Recognition of a flavin transferase by a nanobody

The target was an FAD:protein FMN transferase from Myxococcota, represented by a sequence that may be one domain of the protein. Its binding site lay mainly on β-strands and adjoining loops, which presented aromatic, small and charged side chains. All structures and binding effects described here were computed rather than measured.

Target sequence: MAAAAPLPPRIRRTLELVYGVPGVTAARVWQWHNCVAVGVRPSSACAPAELLGRVEAAVSGLREADETWDFGLLDA

Starting nanobody: QLQLVESGGGLVQAGGSMRLSCAASGSVSGYVMGWHRQAPGKQRELVAAINFRSTSYDDSVKGRFTISRDNTKNTVYLQMNSLKVEDTAVYYCARGDYVGTPADYWGQGTQVTVSS

Computed backbone of the complex, before any changes:
């Protein structure tokens, strides 16, 4: 089977930071133009709104001035 | 497997408006959804995308097209205003992969023809 194409370095770095947040069990990042969308699945022990806040903080250093970053929950 | 069915295409005069619908057989709320188009002789291009709360558009349609989503109906919409002949294309609804822009499910497409 074919391996997935290598992730762009910025997407890979974003995922690294997101997975470093306790309570994230899955994460996906999508980017088109100036928009970055980050979806996470919380562990059953985490309050989702609090987790999203921690995720946003964890990646805040990657944000460029003209970008829109959008955070939400992945479907189960 | 997810099925996406587009509707609402047809013939419209330049300057007119049209709304496309994309009915999904499953949830669209936890995914990036997009509208792509393919004009004769051209490659398929993403023109509008909707994420969790935000939307994004290709420069060629910005200010004229609006993507929206009704999660209770599992439906994605594309409102197209101020249509131009150059907007003539087959329009496809797609669910995007969260990494990059590749899509993993596509609709059959609906033709939009803009006459001058």
């Amino acid at each position: 089977m074919a391996a997935a194409a290598p992730l762009p370095p910025r997407i890979r770095r974003t995922l690294e930071l997101v997975y470093g947040v306790p309570g994230v069990t899955a994460a996906r990042v999508w980017q088109w133009h100036n928009c970055v969308a980050v979806g996470v699945r919380p562990s059953s022990a985490c309050a989702p709104a609090e987790l999203l806040g921690r995720v946003e903080a964890a990646v805040s250093g990657l944000r460029e001035a003209d970008e829109t970053w959008d955070f939400g929950l992945l479907d189960a | 497997q997810l099925q996406l069915v587009e509707s609402g295409g047809g013939l419209v005069q330049a300057g007119g408006s049209m709304r496309l619908s994309c009915a999904a057989s499953g949830s669209v709320s936890g995914y990036v959804m997009g509208w792509h188009r393919q004009a004769p002789g051209k490659q398929r291009e993403l023109v509008a995308a909707i994420n969790f709360r935000s939307t994004s558009y290709d420069d060629s349609v910005k200010g004229r097209f609006t993507i929206s989503r009704d999660n209770t109906k599992n439906t994605v919409y594309l409102q197209m205003n101020s249509l131009k002949v150059e907007d003539t294309a087959v329009y496809y609804c797609a669910r995007g992969d969260y990494v990059g822009t590749p899509a993993d499910y596509w609709g059959q497409g609906t033709q939009v023809t803009v006459s001058s």

Residues are numbered sequentially along each chain, not by an antibody scheme. At the outset, the binder's CDR2 laid F52 across target A37–G39 and D70–G72 and hydrogen-bonded to target D70. Binder L46, A49, S56 and D58 surrounded target W32, binder V32 and Y98 met target W30, and CDR1 hydrogen-bonded to target D75. Each design was made from, and compared with, the best so far, called the template.

When N51L/D58N was modeled, the complex was greatly destabilized. In the template's CDR2, N51 had rested against target A37 and D70, and D58 against target W32. The mutations removed a polar amide from one position and a charge from the other, but the variant could not be placed reliably, so the cause remained open.

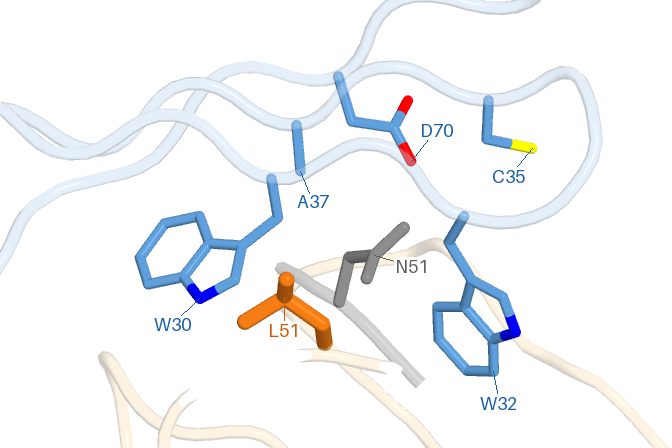
N51L near target W30, A37 and D70, with the old side chain in gray, the new one in orange and target residues in blue. Here and below, any dashes link polar atoms that lie close in one sampled model; the text goes by what most predictions agree on, which may be fewer bonds.

The predicted affinity conferred by N51G/Y98V roughly equaled that of the template. Binder G51 only grazed target D70, while V98 in CDR3 gave up the tyrosine's packing on target R28 and its backbone hydrogen bond to target W30. Neither original side chain therefore seemed essential. The starting design remained the template.

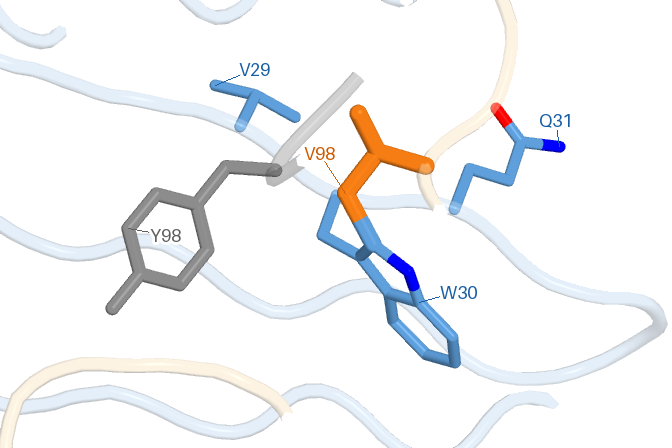
Y98V beside target V29, W30 and Q31, with the old binder laid onto the new pose.

Once N51F/T101D was introduced, the nanobody became a tighter binder in the prediction. Binder F51 kept the contacts with target A37 and D70 and also reached C35, a largely nonpolar patch plausibly suited to a ring. Binder D101, in CDR3, found no steady partner. Elsewhere, binder V99 gained target I11, and binder S29 lost its hydrogen bond to target D75. Neither mutation could be credited alone, and both entered the template.

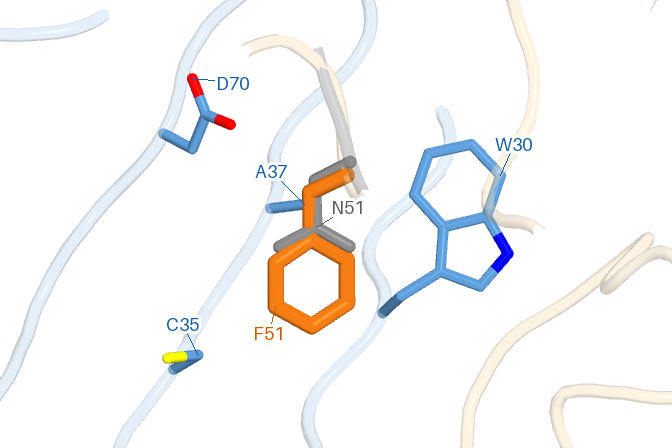
N51F among target W30, C35, A37 and D70.

The model suggested that Y98W left affinity about where it was. Binder Y98 had only brushed target W30 in this template, and the larger indole settled against target L7. The new nonpolar contact brought no evident advantage, and the mutation was not kept.

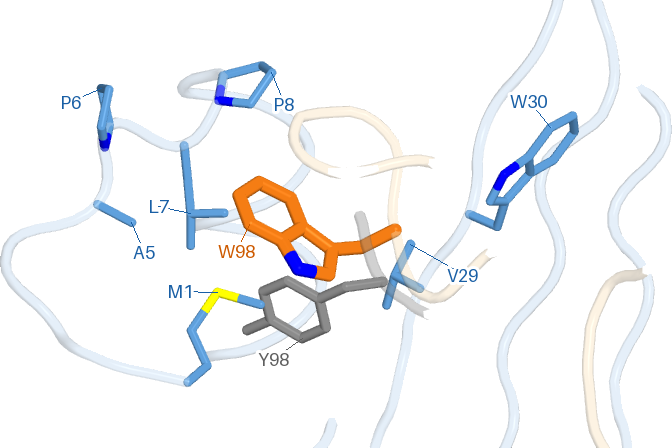
Y98W with target L7, P8, V29 and W30.

With V99Q, predicted binding persisted essentially unchanged relative to the template. The CDR3 valine had touched target I11 and V29, whereas glutamine lay against target P8 and I11. Its methylene groups may have supplied comparable packing. The template retained valine.

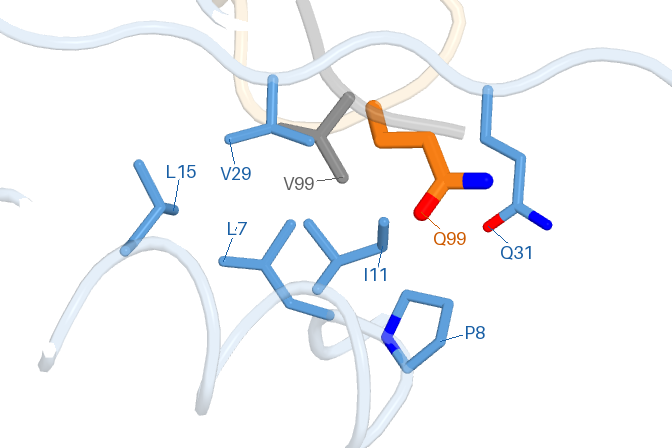
V99Q near target P8, I11 and V29.

When A49E was modeled, the complex was severely destabilized. The small methyl group of binder A49, in CDR2, had sat against target W32. No dependable arrangement emerged for the variant, but a long, charged side chain would probably be hard to accommodate and costly to desolvate beside that indole. Alanine stayed.

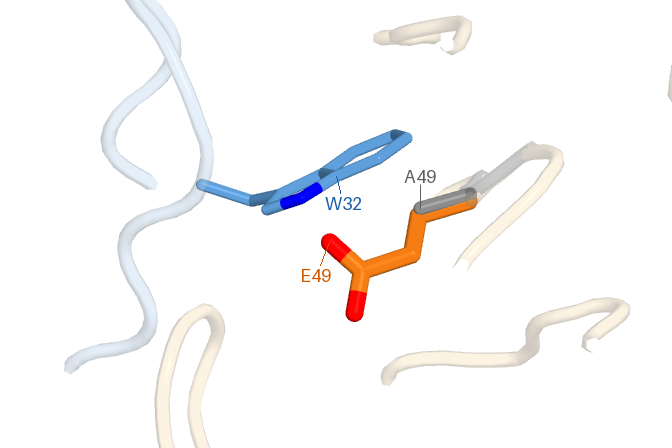
A49E beside target W32, with the variant laid onto the earlier design's pose.

The computed affinity conferred by Y31E/Y98W exceeded that of the template. Where binder Y98 had skimmed target W30, tryptophan now spread across target R28, V29, W30, A37 and L74. In CDR1, Y31 had scarcely reached target R28 and D75, and its replacement put a negative charge near D75, ordinarily a liability. Yet the binder gained backbone hydrogen bonds from G30 to target D75 and from V99 to target V29, and its A49 reached target W30. Because Y98W alone had been neutral, E31 apparently mattered, perhaps by letting the indole seat differently. Both mutations were carried forward.

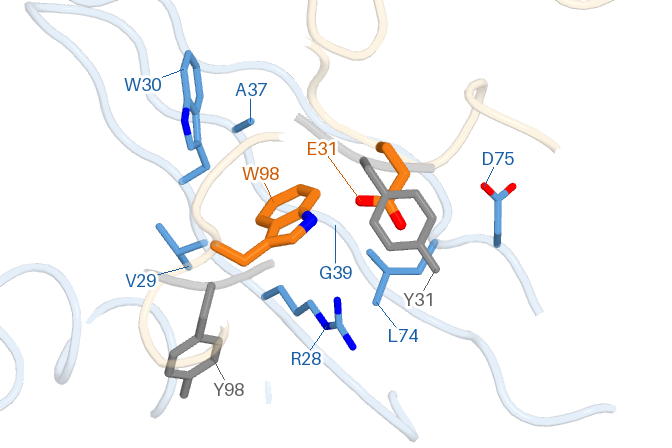
Y98W and Y31E with target R28, V29, W30, A37, L74 and D75.

Once V28I/V99F was introduced, the nanobody was predicted to be a weaker binder. Position 28 in CDR1 had no lasting contact before or after. Binder F99 kept target L7 but lost I11 and the backbone pairing with V29, and binder S54 lost a hydrogen bond to target D70. The ring may have been too bulky, although its effect was not isolated. The pair was dropped.

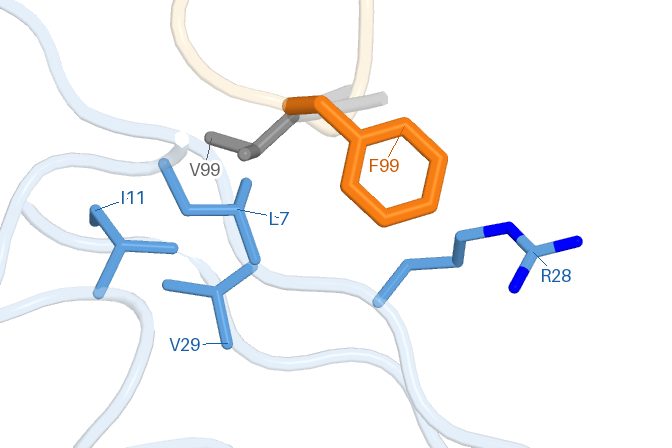
V99F near target L7, I11 and V29.

The model suggested that G96S/P102S left affinity lower than before. In CDR3, residue 96 still made only glancing contact with target W30, and residue 102 still had no steady partner. Between them, binder G100 gained a backbone hydrogen bond to target W30, but binder V99 lost its hold on target L7, I11 and V29. Glycine and proline strongly influence backbone shape, so the loop had probably shifted. Neither mutation was kept.

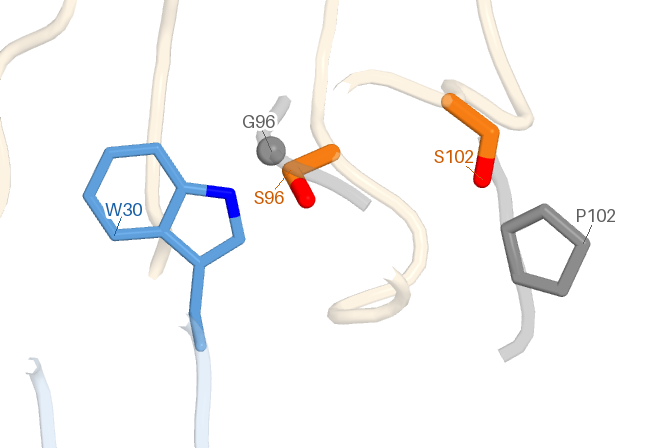
G96S and P102S with target W30.

With G96I/V99G, predicted binding deteriorated relative to the template. Binder I96 formed a backbone hydrogen bond to target W30, which glycine had hardly touched. Binder G99, however, had no side chain for target L7 and I11 and lost the pairing with V29, while binder S27 released target D75. The new bond apparently could not repay these losses, and the template stood.

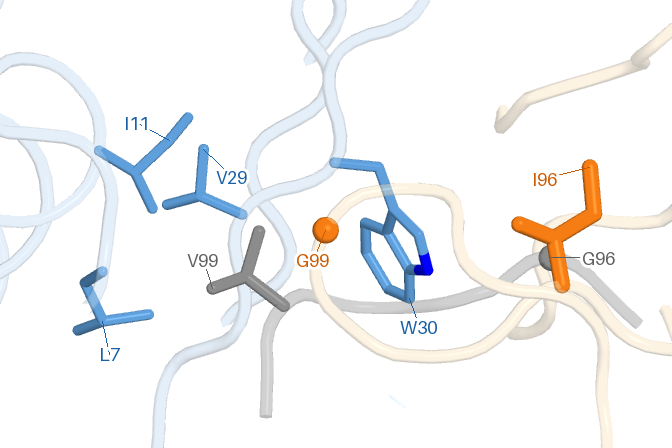
V99G and G96I with target L7, I11, V29 and W30.

When S29D/A49V was modeled, the complex was strongly destabilized. Binder residue 29, in CDR1, stayed at the fringe of target D75 but now shared its charge. Binder V49 touched target W32 without alanine's additional contact with W30, and the backbone bonds from binder G30 and V99 to target D75 and V29 disappeared. Repulsion, crowding or both could have been responsible, and the pair was discarded.

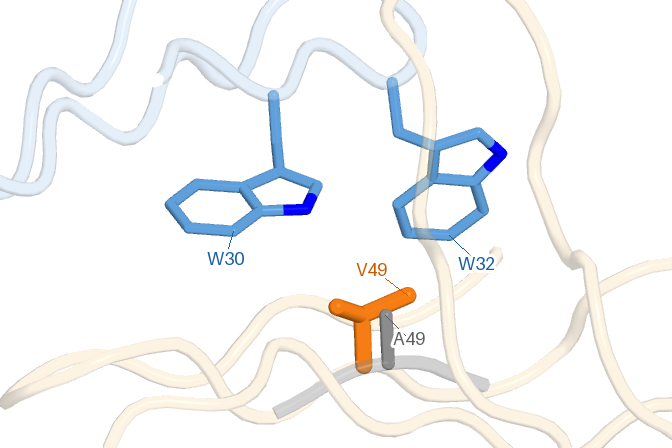
A49V beside target W30 and W32.

The predicted affinity conferred by F51M/R53Q about matched that of the template. Methionine covered the same target residues as phenylalanine, namely W30, C35, A37 and D70, suggesting that aromaticity was unnecessary. Nearby in CDR2, Q53 kept the backbone hydrogen bond to target D70 and added a bond to the backbone of target F71, without net benefit. The template was unchanged.

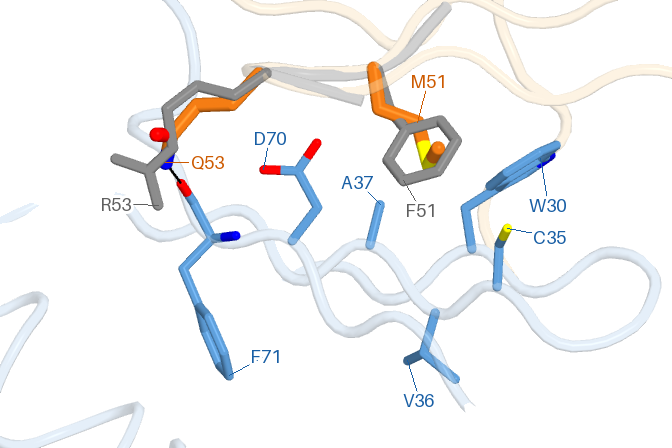
F51M and R53Q with target W30, C35, A37, D70 and F71.

Once G96S/W98Y was introduced, the nanobody became a weaker binder in the model. In CDR3, tryptophan had spanned target R28, V29, W30, A37 and L74, whereas the smaller tyrosine ring kept only R28. Binder S96 made a backbone hydrogen bond to target W30, which glycine had merely grazed, and binder F52 gained contact with that same target residue as binder A49 lost it. The loss of the broad indole was a plausible cause, but G96S had also appeared in an earlier unfavorable design and may have contributed. The template kept G96 and W98.

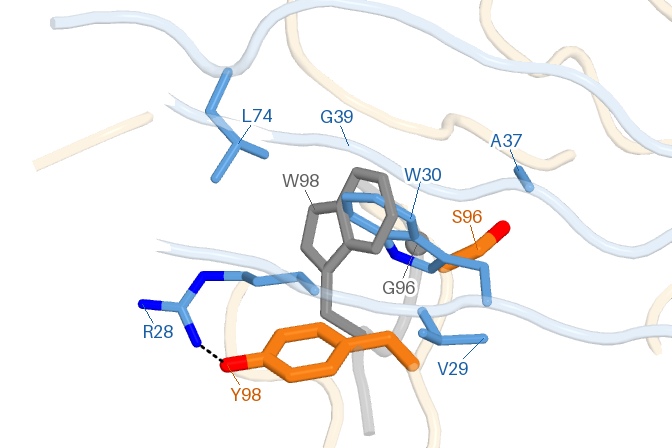
W98Y and G96S with target R28, V29, W30, A37 and L74.

The model suggested that F52T left affinity lower than before. The phenyl ring had covered target A37–G39 and D70–G72, where glycines leave the backbone accessible to a flat side chain. Threonine hydrogen-bonded to target D70 but surrendered that packing. Binder F51 left target W30 and C35 for V38, G39 and G72, seemingly an incomplete substitute. F52 was retained.

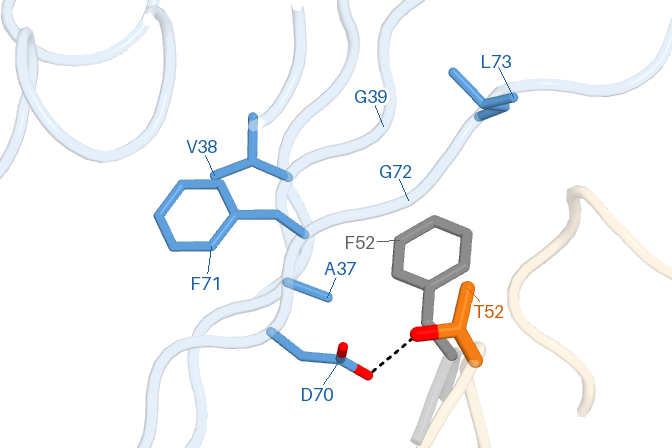
F52T over target A37, V38, G39, D70, F71 and G72.

With F52L/R53K, computed binding deteriorated sharply relative to the template. Of the ring's former partners, leucine retained only target G72, and both mutated residues lost their backbone hydrogen bonds to target D70. Binder F51 also left target C35 and D70. New contacts, including a salt bridge from binder E31 to target R28, did not compensate. These conservative-looking mutations had apparently dislodged CDR2 and were not kept.

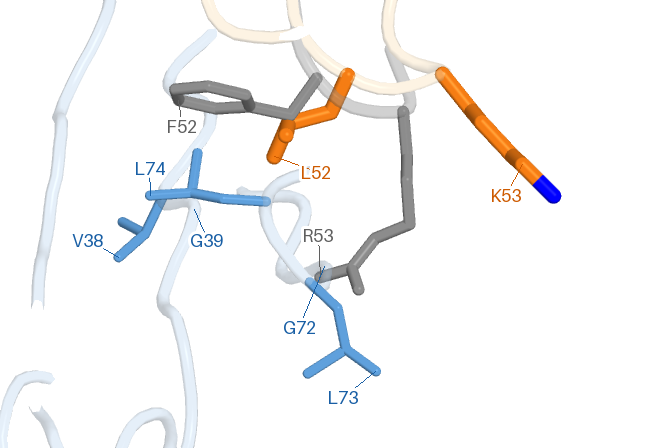
F52L and R53K near target V38, G39 and G72, with the old binder laid onto the new pose.

When S56V was modeled, the complex was destabilized. Both serine and valine at this CDR2 position lay against target W32 and C35, so the contacts did not explain the loss. Serine remained in the template.

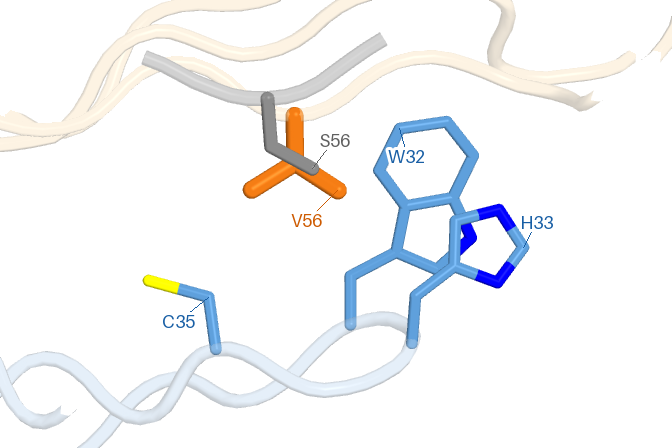
S56V beside target W32, H33 and C35.

The predicted affinity conferred by S29R trailed that of the template. Arginine offered a charge complementary to target D75 but, like serine, hardly engaged it, and neighboring binder G30 lost its backbone hydrogen bond to that aspartate. The same bond had vanished in the design containing S29D, suggesting that local geometry mattered more than charge. The mutation was dropped.

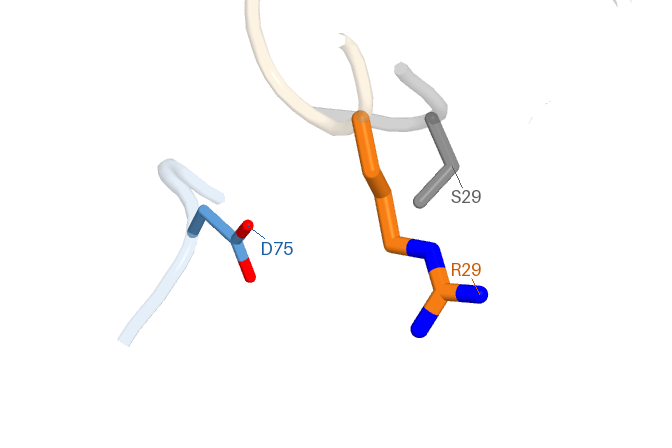
S29R near target D75.

Once F51V was introduced, the nanobody was predicted to be a tighter binder. Valine kept target W30 and A37 while relinquishing C35 and D70. Binder R53 now lay against target D70 as binder F52 withdrew from it, binder Y57 gained a backbone hydrogen bond to target H33, and binder V99 exchanged target L7 for W30. A compact nonpolar residue may have let its neighbors settle more favorably. The mutation was carried forward.

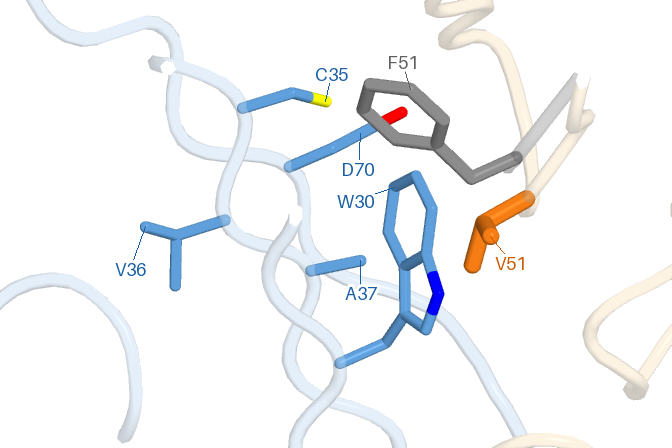
F51V among target W30, C35, A37 and D70.

That design, carrying Y31E/N51V/Y98W/T101D relative to the start, was the best overall. It was predicted to bind far better than the starting nanobody, through a confidently modeled interface that included salt bridges from binder R53 to target D70 and from binder D101 to target R28.

Final nanobody: QLQLVESGGGLVQAGGSMRLSCAASGSVSGEVMGWHRQAPGKQRELVAAIVFRSTSYDDSVKGRFTISRDNTKNTVYLQMNSLKVEDTAVYYCARGDWVGDPADYWGQGTQVTVSS

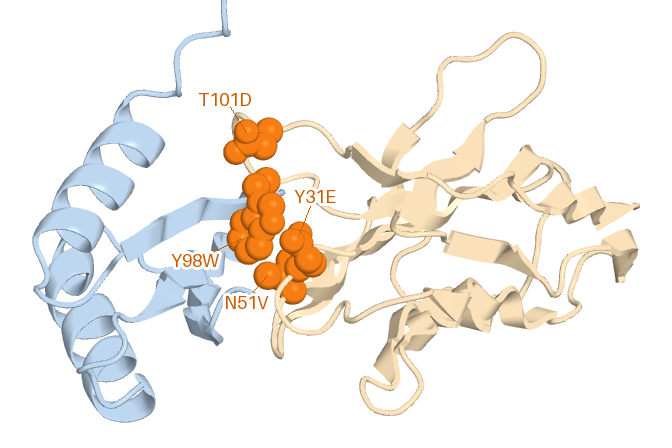
The final complex, with the target in pale blue, the binder in pale orange and side chains that differ from the start as orange spheres.

For this target, the predictions favored broad aromatic packing supported by small neighbors. In the binder's CDR2, that meant phenylalanine at 52 over target G39 and G72, compact valine at 51, alanine at 49 against target W30 and W32, serine at 56, and hydrogen bonds from positions 53 and 54 to target D70. In CDR3, they favored tryptophan at 98 when accompanied by E31 in CDR1, and valine at 99 against target I11 with its backbone paired to V29, although glutamine was tolerated there in an earlier template. Serine at binder position 29 suited the approach of CDR1 to target D75.

The predictions disfavored glutamate at binder position 49, arginine at 29, valine at 56 and loss of the ring at 52. Designs that placed valine at 49 or aspartate at 29, replaced G96, returned tyrosine to 98, put phenylalanine or glycine at 99, or combined N51L with D58N also fared worse, though those warnings rested on paired mutations.